Researcher: The target is an HPF/RaiA family ribosome-associated protein from a Bacteroidales bacterium.

Target sequence: MEIKVQSIKFDADQKLLDFIDKKVGRIDKYYEDIVRTEVNLSLLADPQNKNVKIIVYIPGTEIIVEKNADTFEEAIVDCVGVLKGALVSAKEKRFK

Starting nanobody, numbered sequentially: EVQLVESGGGLVQAGGSLRLSCVASGILTDDSDMAWYRQPPGNERDWVATILGSVAGYADSVKGRFTVSRDNAKNTLYLQMNSLEPEDTATYYCWDDDDGIWGQGTLVTVSS

Structure prediction before any mutation:
Amino acid sequence: MEIKVQSIKFDADQKLLDFIDKKVGRIDKYYEDIVRTEVNLSLLADPQNKNVKIIVYIPGTEIIVEKNADTFEEAIVDCVGVLKGALVSAKEKRFK
Amino acid sequence: EVQLVESGGGLVQAGGSLRLSCVASGILTDDSDMAWYRQPPGNERDWVATILGSVAGYADSVKGRFTVSRDNAKNTLYLQMNSLEPEDTATYYCWDDDDGIWGQGTLVTVSS
Repeated sequence: MEIKVQSIKFDADQKLLDFIDKKVGRIDKYYEDIVRTEVNLSLLADPQNKNVKIIVYIPGTEIIVEKNADTFEEAIVDCVGVLKGALVSAKEKRFK
Repeated sequence: EVQLVESGGGLVQAGGSLRLSCVASGILTDDSDMAWYRQPPGNERDWVATILGSVAGYADSVKGRFTVSRDNAKNTLYLQMNSLEPEDTATYYCWDDDDGIWGQGTLVTVSS
């Protein structure tokens, strides 16, 4: 599975990039036909200003999750939790 | 082969607390990724909580009420559920991300 990471107006450090690769990269265990995954990192002006938007492309559609947190790692875990549930549901619905 | 066994479910009144356990047959480490999901009667399976390495995440509906934790010495994932509401009624499933497997589920019923 291909993962494209973009950080908006800042440079993500290697520790964060490694965390994303390791933890987001495992979502293909839930859906075999993932085409690609995009991870967009940005900083907002508000409290809990670490924004993570993850877009998972599967045949015929995409799943989009966006979360804010005090750290990027927390927002990523929240996104991954939602994504794993959404992917399992999508697989089950296609099987009947 | 890794297997997961959930326990700790039962009938509880609203406002009450339960702690769920999930015993893994494999070895858990600080790098083990595990999660709790739930399936309300007649509904889809919903994400509840995840622990990825040492970082925990929660569904918005349970933040502040539920706490996920892992005891690697006991190969056990826990879900502490406080301030339970009737909407929390569901079969709760443990998930082991490393092996991509589900447990059998444990039923939690919250009565008003």

Modeller: All structures and binding outcomes here are computational predictions, and none has been measured.

Researcher: What does L52Q, in the binder's CDR2, do?

Modeller: Predicted affinity falls. L52 rests against the target's K23, V77 and V80, bridging neighboring helices. The glutamine variant cannot be placed reliably, so its contacts are unknown, but a polar amide plausibly suits this largely greasy patch less well.

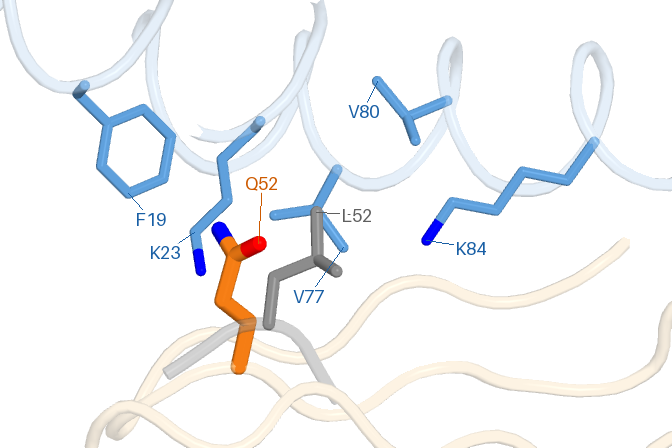
L52Q beside target F19, K23, V77 and V80, with the old side chain gray, the new one orange and target residues blue. Only one of the repeated predictions is pictured each time, with dashes for its possible hydrogen bonds; some don't hold up in repeat predictions, and the text doesn't count them.

Researcher: And G100E, in CDR3?

Modeller: It outperforms the start in silico and is carried forward. The glycine has no stable contact. The glutamate only grazes target K29, while binder D97 gains a salt bridge to that lysine. Extra negative charge probably suits this basic stretch of helix.

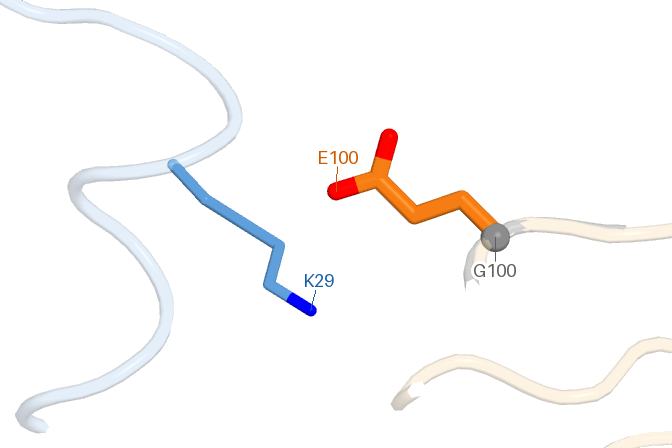
G100E near target K29, with the old binder overlaid on the new pose.

Researcher: What about A56L and G57L together?

Modeller: Predicted affinity drops sharply. In CDR2, A56 lightly brushes target E74 and V77, and G57 brushes V77 and D78. The variant has no dependable binding arrangement. Leucines may crowd the helix, or the loop may need glycine's flexibility, but the edits' effects cannot be separated.

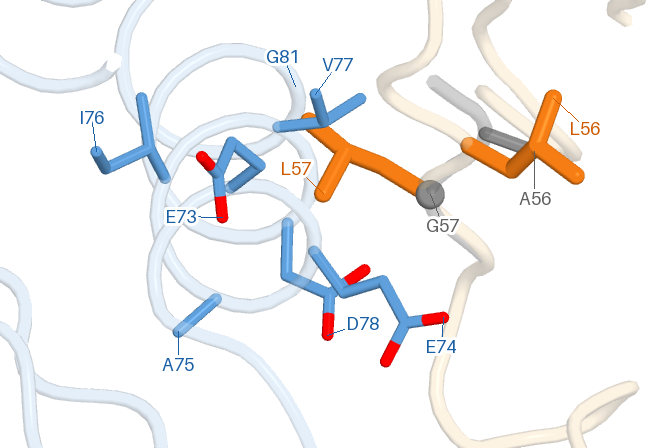
A56L and G57L overlaid on the earlier design's pose, near target E74, V77 and D78.

Researcher: How does Y58H fare, also in CDR2?

Modeller: It is expected to enhance affinity and joins G100E in the best design so far. Both residues make a backbone hydrogen bond to target D78, and binder V55 loses its contact with target E74. These contacts don't explain the gain.

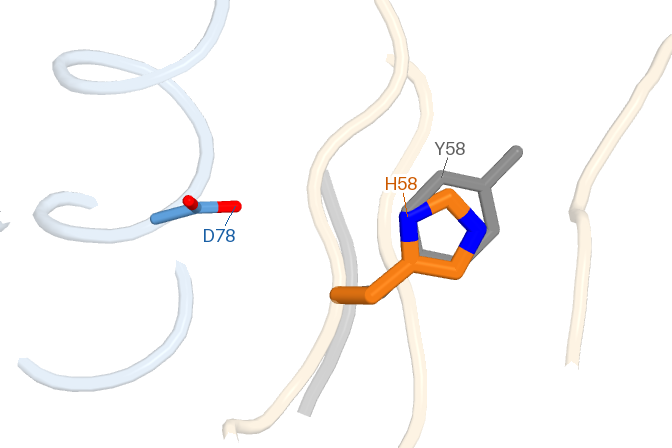
Y58H beside target D78.

Researcher: What happens with L52Y?

Modeller: Predicted affinity rises, so the tyrosine is kept. Where leucine touches target K23, V77 and V80, tyrosine lies against F19 and K23. An aromatic ring can pair with phenylalanine and cover a lysine's hydrocarbon stem. That apparently outweighs losing the valine contacts and the salt bridge from binder D31 to target K22.

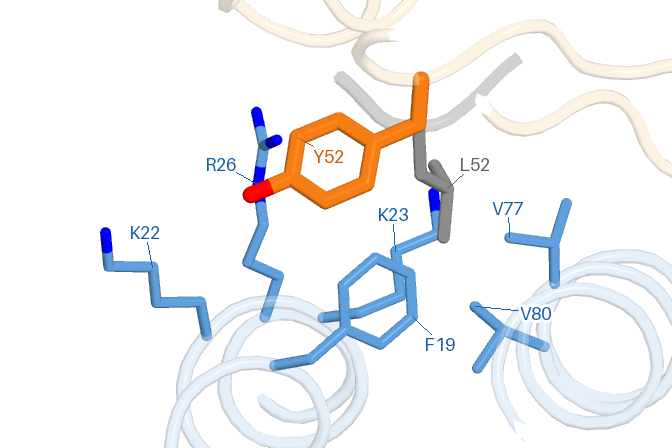
L52Y among target F19, K22, K23, V77 and V80.

Researcher: And T50R, in the same loop?

Modeller: It underperforms badly in silico. The compact T50 sits against target V77, whereas the arginine variant yields no trustworthy placement. A long, positive side chain is probably hard to accommodate against a valine, particularly with target lysines nearby.

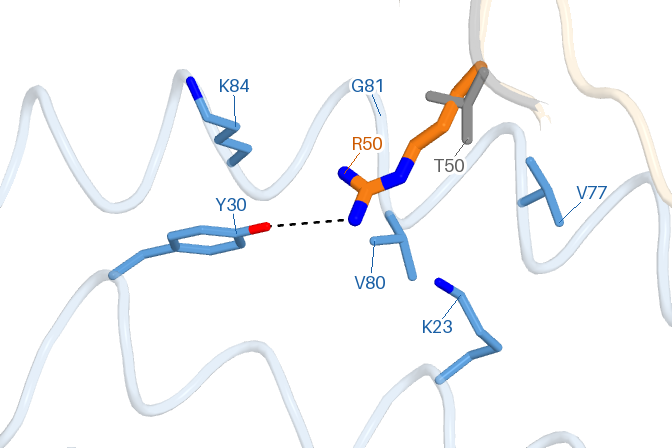
T50R with target K23, V77, V80 and K84.

Researcher: What does D99N do in CDR3?

Modeller: Predicted affinity is essentially unchanged, and D99 stays. Neither aspartate nor asparagine holds a lasting contact with the target, so this particular charge seems to matter little.

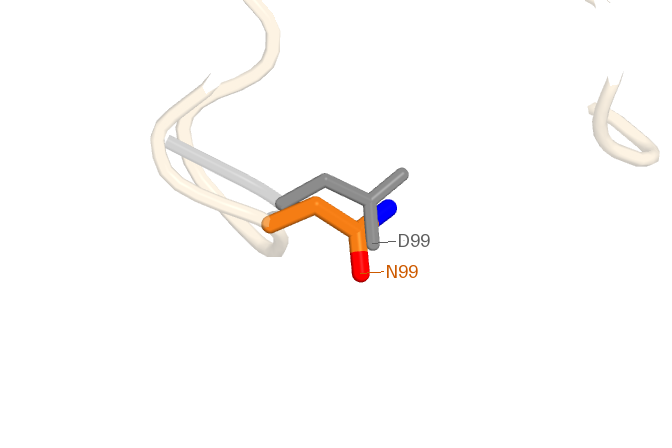
D99N, with no target residue close enough to be drawn.

Researcher: What about Y52A?

Modeller: The edit is computed to be unfavorable. Alanine still touches target K23 but loses F19. Binder D31 regains its salt bridge to K22, while binder D33 leans on K23 and loses its bridge to R26. A methyl group likely leaves too much of the ring's patch uncovered.

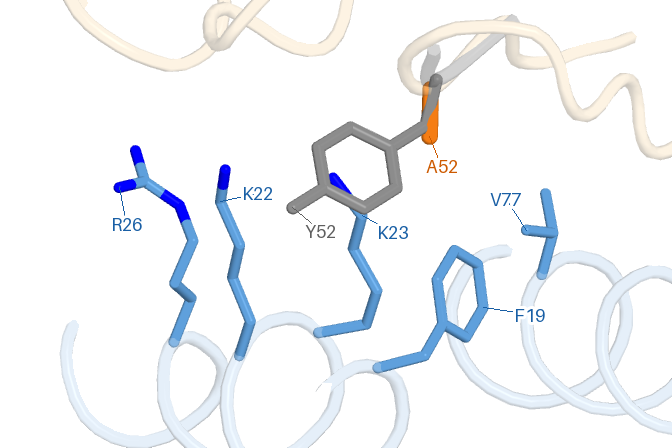
Y52A with target F19, K22, K23 and R26.

Researcher: And H58Y, now that position 52 is tyrosine?

Modeller: Predicted affinity decreases, so histidine stays. The backbone hydrogen bond to target D78 is present either way. The preference for histidine holds in both backgrounds, though the contacts still offer no reason for it.

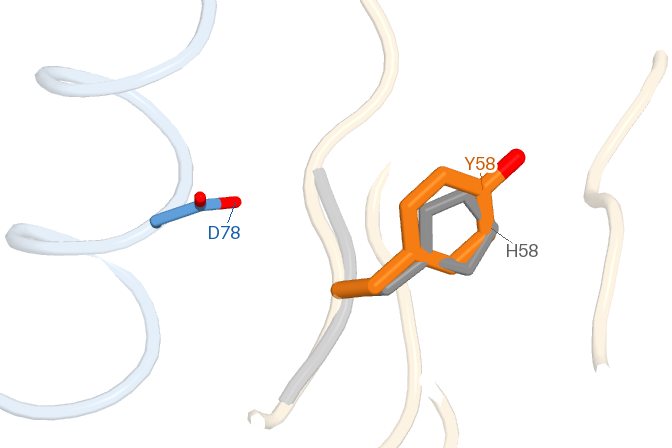
H58Y beside target D78.

Researcher: How does D33E, in CDR1, compare?

Modeller: It underperforms the best design so far in silico. D33 forms salt bridges with target K23 and R26 and also rests against R26. The longer glutamate bridges K23 and K84 instead. Binder D31 and Y52 gain contacts with target K22, but evidently too little to compensate. Reach seems to matter as well as charge, with aspartate better placed for R26.

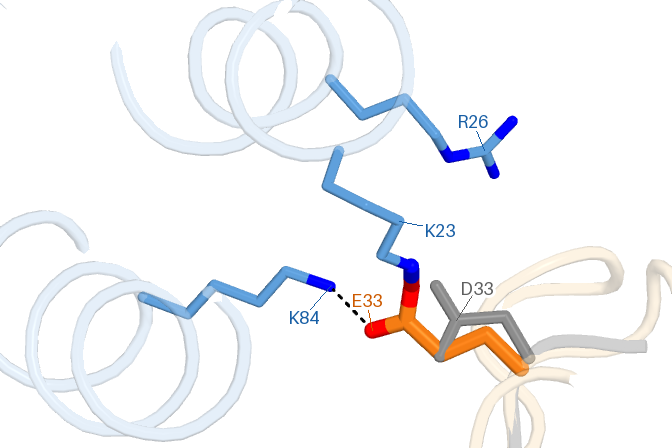
D33E with target K23, R26 and K84.

Researcher: What does D97S do in CDR3?

Modeller: It is expected to reduce affinity. D97 makes a salt bridge and a backbone hydrogen bond with target K29, and hydrogen bonds to Y30. Serine has only a backbone hydrogen bond to R26. Binder Y52 picks up target K22 and binder E100 settles against K29, but these apparently cannot replace the carboxylate.

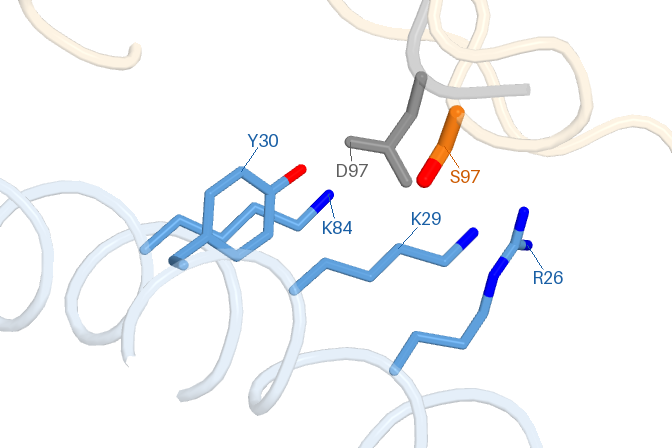
D97S with target R26, K29, Y30 and K84.

Researcher: And A56Y?

Modeller: Predicted affinity falls steeply. Like alanine, tyrosine only skims target E74 and V77, so the contacts don't account for the loss. Together with the earlier leucine pair, it suggests this part of CDR2 tolerates bulk poorly.

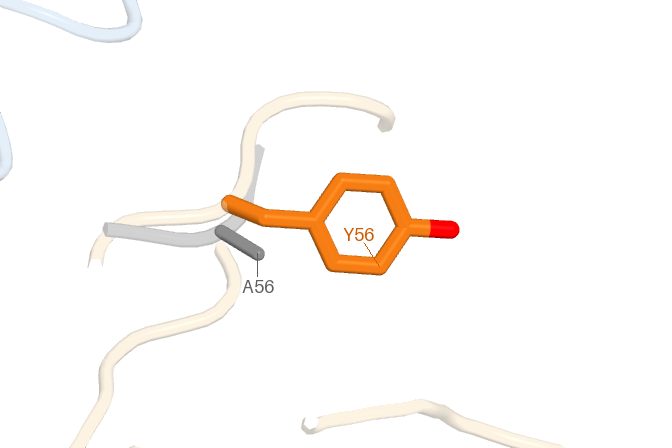
A56Y, with no target residue close enough to be drawn.

Researcher: What about D33I with G57V?

Modeller: The pair is computed to be strongly unfavorable, and the model cannot settle on a complex. Isoleucine cannot make D33's salt bridges to target K23 and R26, and valine puts a branched side chain where G57 passes close to V77 and D78. Either or both could be responsible.

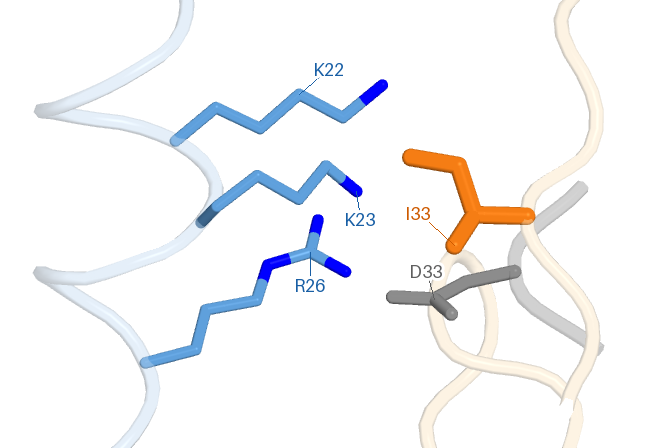
D33I with target K22, K23 and R26.

Researcher: How does Y52W do?

Modeller: Predicted affinity decreases. Tyrosine contacts target F19 and K23, whereas tryptophan lies against K22 and K23. The larger ring system may fit poorly beside F19, so more aromatic surface is not automatically useful.

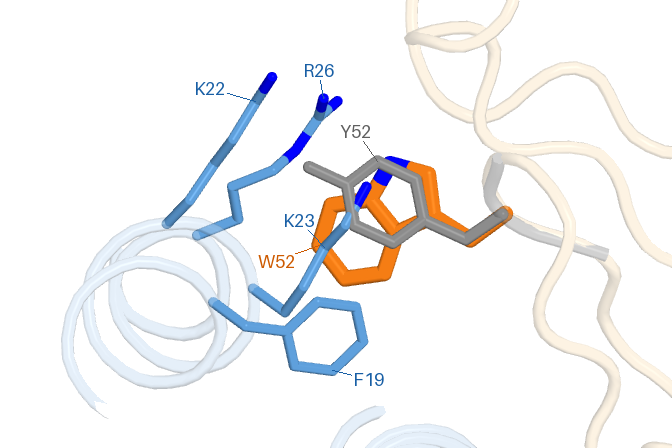
Y52W with target F19, K22, K23 and R26.

Researcher: And Y52F together with D97E?

Modeller: The combination outperforms the best design so far in silico, and both edits are carried forward. F52 keeps target F19 and K23 and adds K22. E97 preserves the aspartate's bonds to K29 and Y30, nestles against both, and reaches K84 for another salt bridge. Binder W47 loses target V82. Broader ring contact and a longer acid are both plausible contributors, but neither edit is tested alone.

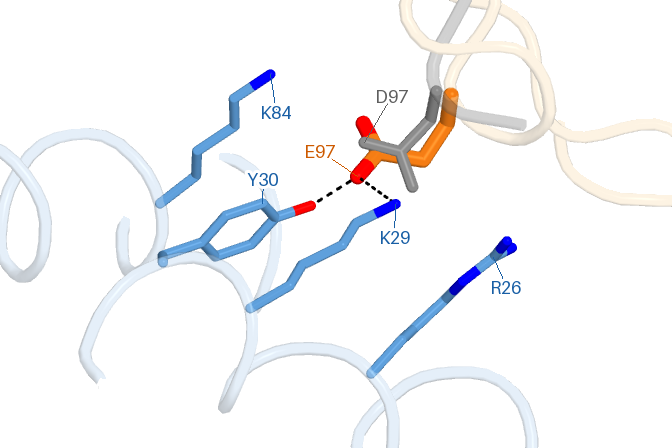
D97E with target R26, K29, Y30 and K84.

Researcher: What does D33V do in that background?

Modeller: It is expected to reduce affinity greatly. Valine touches target R26 but loses the salt bridges to K23 and R26. Binder E97 shifts to pair with R26, giving up its bridges to K29 and K84. Removing this acid appears to disturb the charge network beyond CDR1.

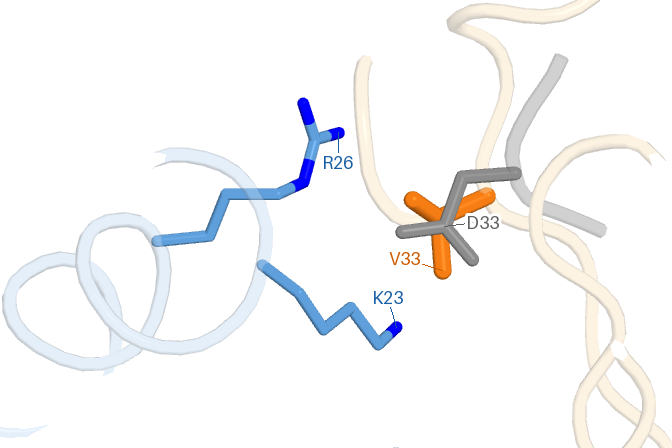
D33V with target K23 and R26.

Researcher: And D33Q with A56F?

Modeller: Predicted affinity plunges, and no reliable arrangement emerges. Glutamine lacks the charge D33 offers target K23 and R26, while phenylalanine adds bulk where A56 skims E74 and V77. Both resemble earlier unfavorable edits, but their shares of the loss are unknown.

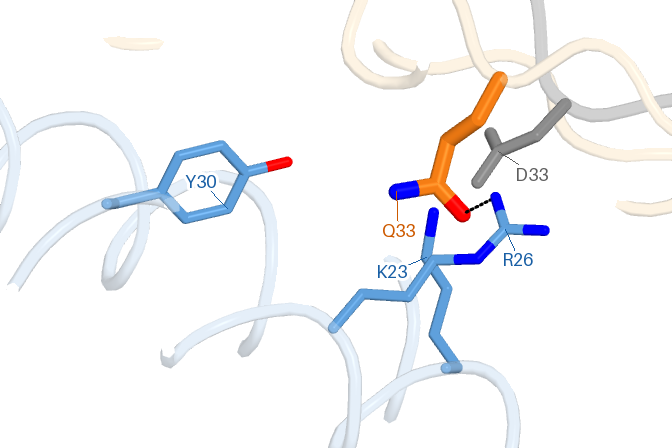
D33Q with target K23, R26 and Y30.

Researcher: Which design comes out best overall?

Modeller: The one carrying L52F, Y58H, D97E and G100E relative to the start. It far outperforms the starting nanobody in silico, although confidence in its predicted interface is only moderate.

Final sequence: EVQLVESGGGLVQAGGSLRLSCVASGILTDDSDMAWYRQPPGNERDWVATIFGSVAGHADSVKGRFTVSRDNAKNTLYLQMNSLEPEDTATYYCWDEDDEIWGQGTLVTVSS

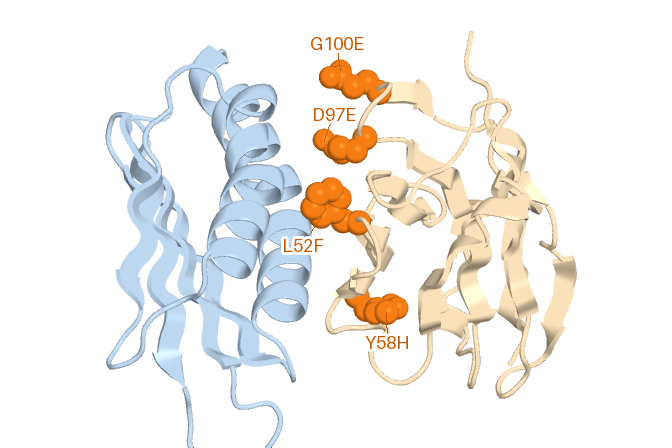
The whole final complex, with the target pale blue, the binder pale orange and side chains that differ from the start as orange spheres.

Researcher: What does this target want from a binder?

Modeller: The predictions favor acids facing its basic helical surface. Binder D33 pairs with target K23 and R26, and aspartate is preferred there to glutamate or valine. In CDR3, E97 engages target K29, Y30 and K84, D98 pairs with R26, and E100 pairs with K29. The charge at binder position 99 appears dispensable.

They also favor a single aromatic ring at binder position 52, phenylalanine or tyrosine, against target F19 and K23, and histidine over tyrosine at 58, beside target D78. Binder T50 covers target V77, and V55 covers F19, E73, E74 and V77. The framework contributes too, though no edit tests it: Y37 meets target K84, W47 lies against D78 and G81, D60 pairs with K67, and K63 pairs with D78.

The predictions argue against removing the acid at binder position 33 or 97, arginine at 50, glutamine, alanine or tryptophan at 52, and bulk at 56. Keeping G57 is prudent, though it is only ever changed alongside another edit.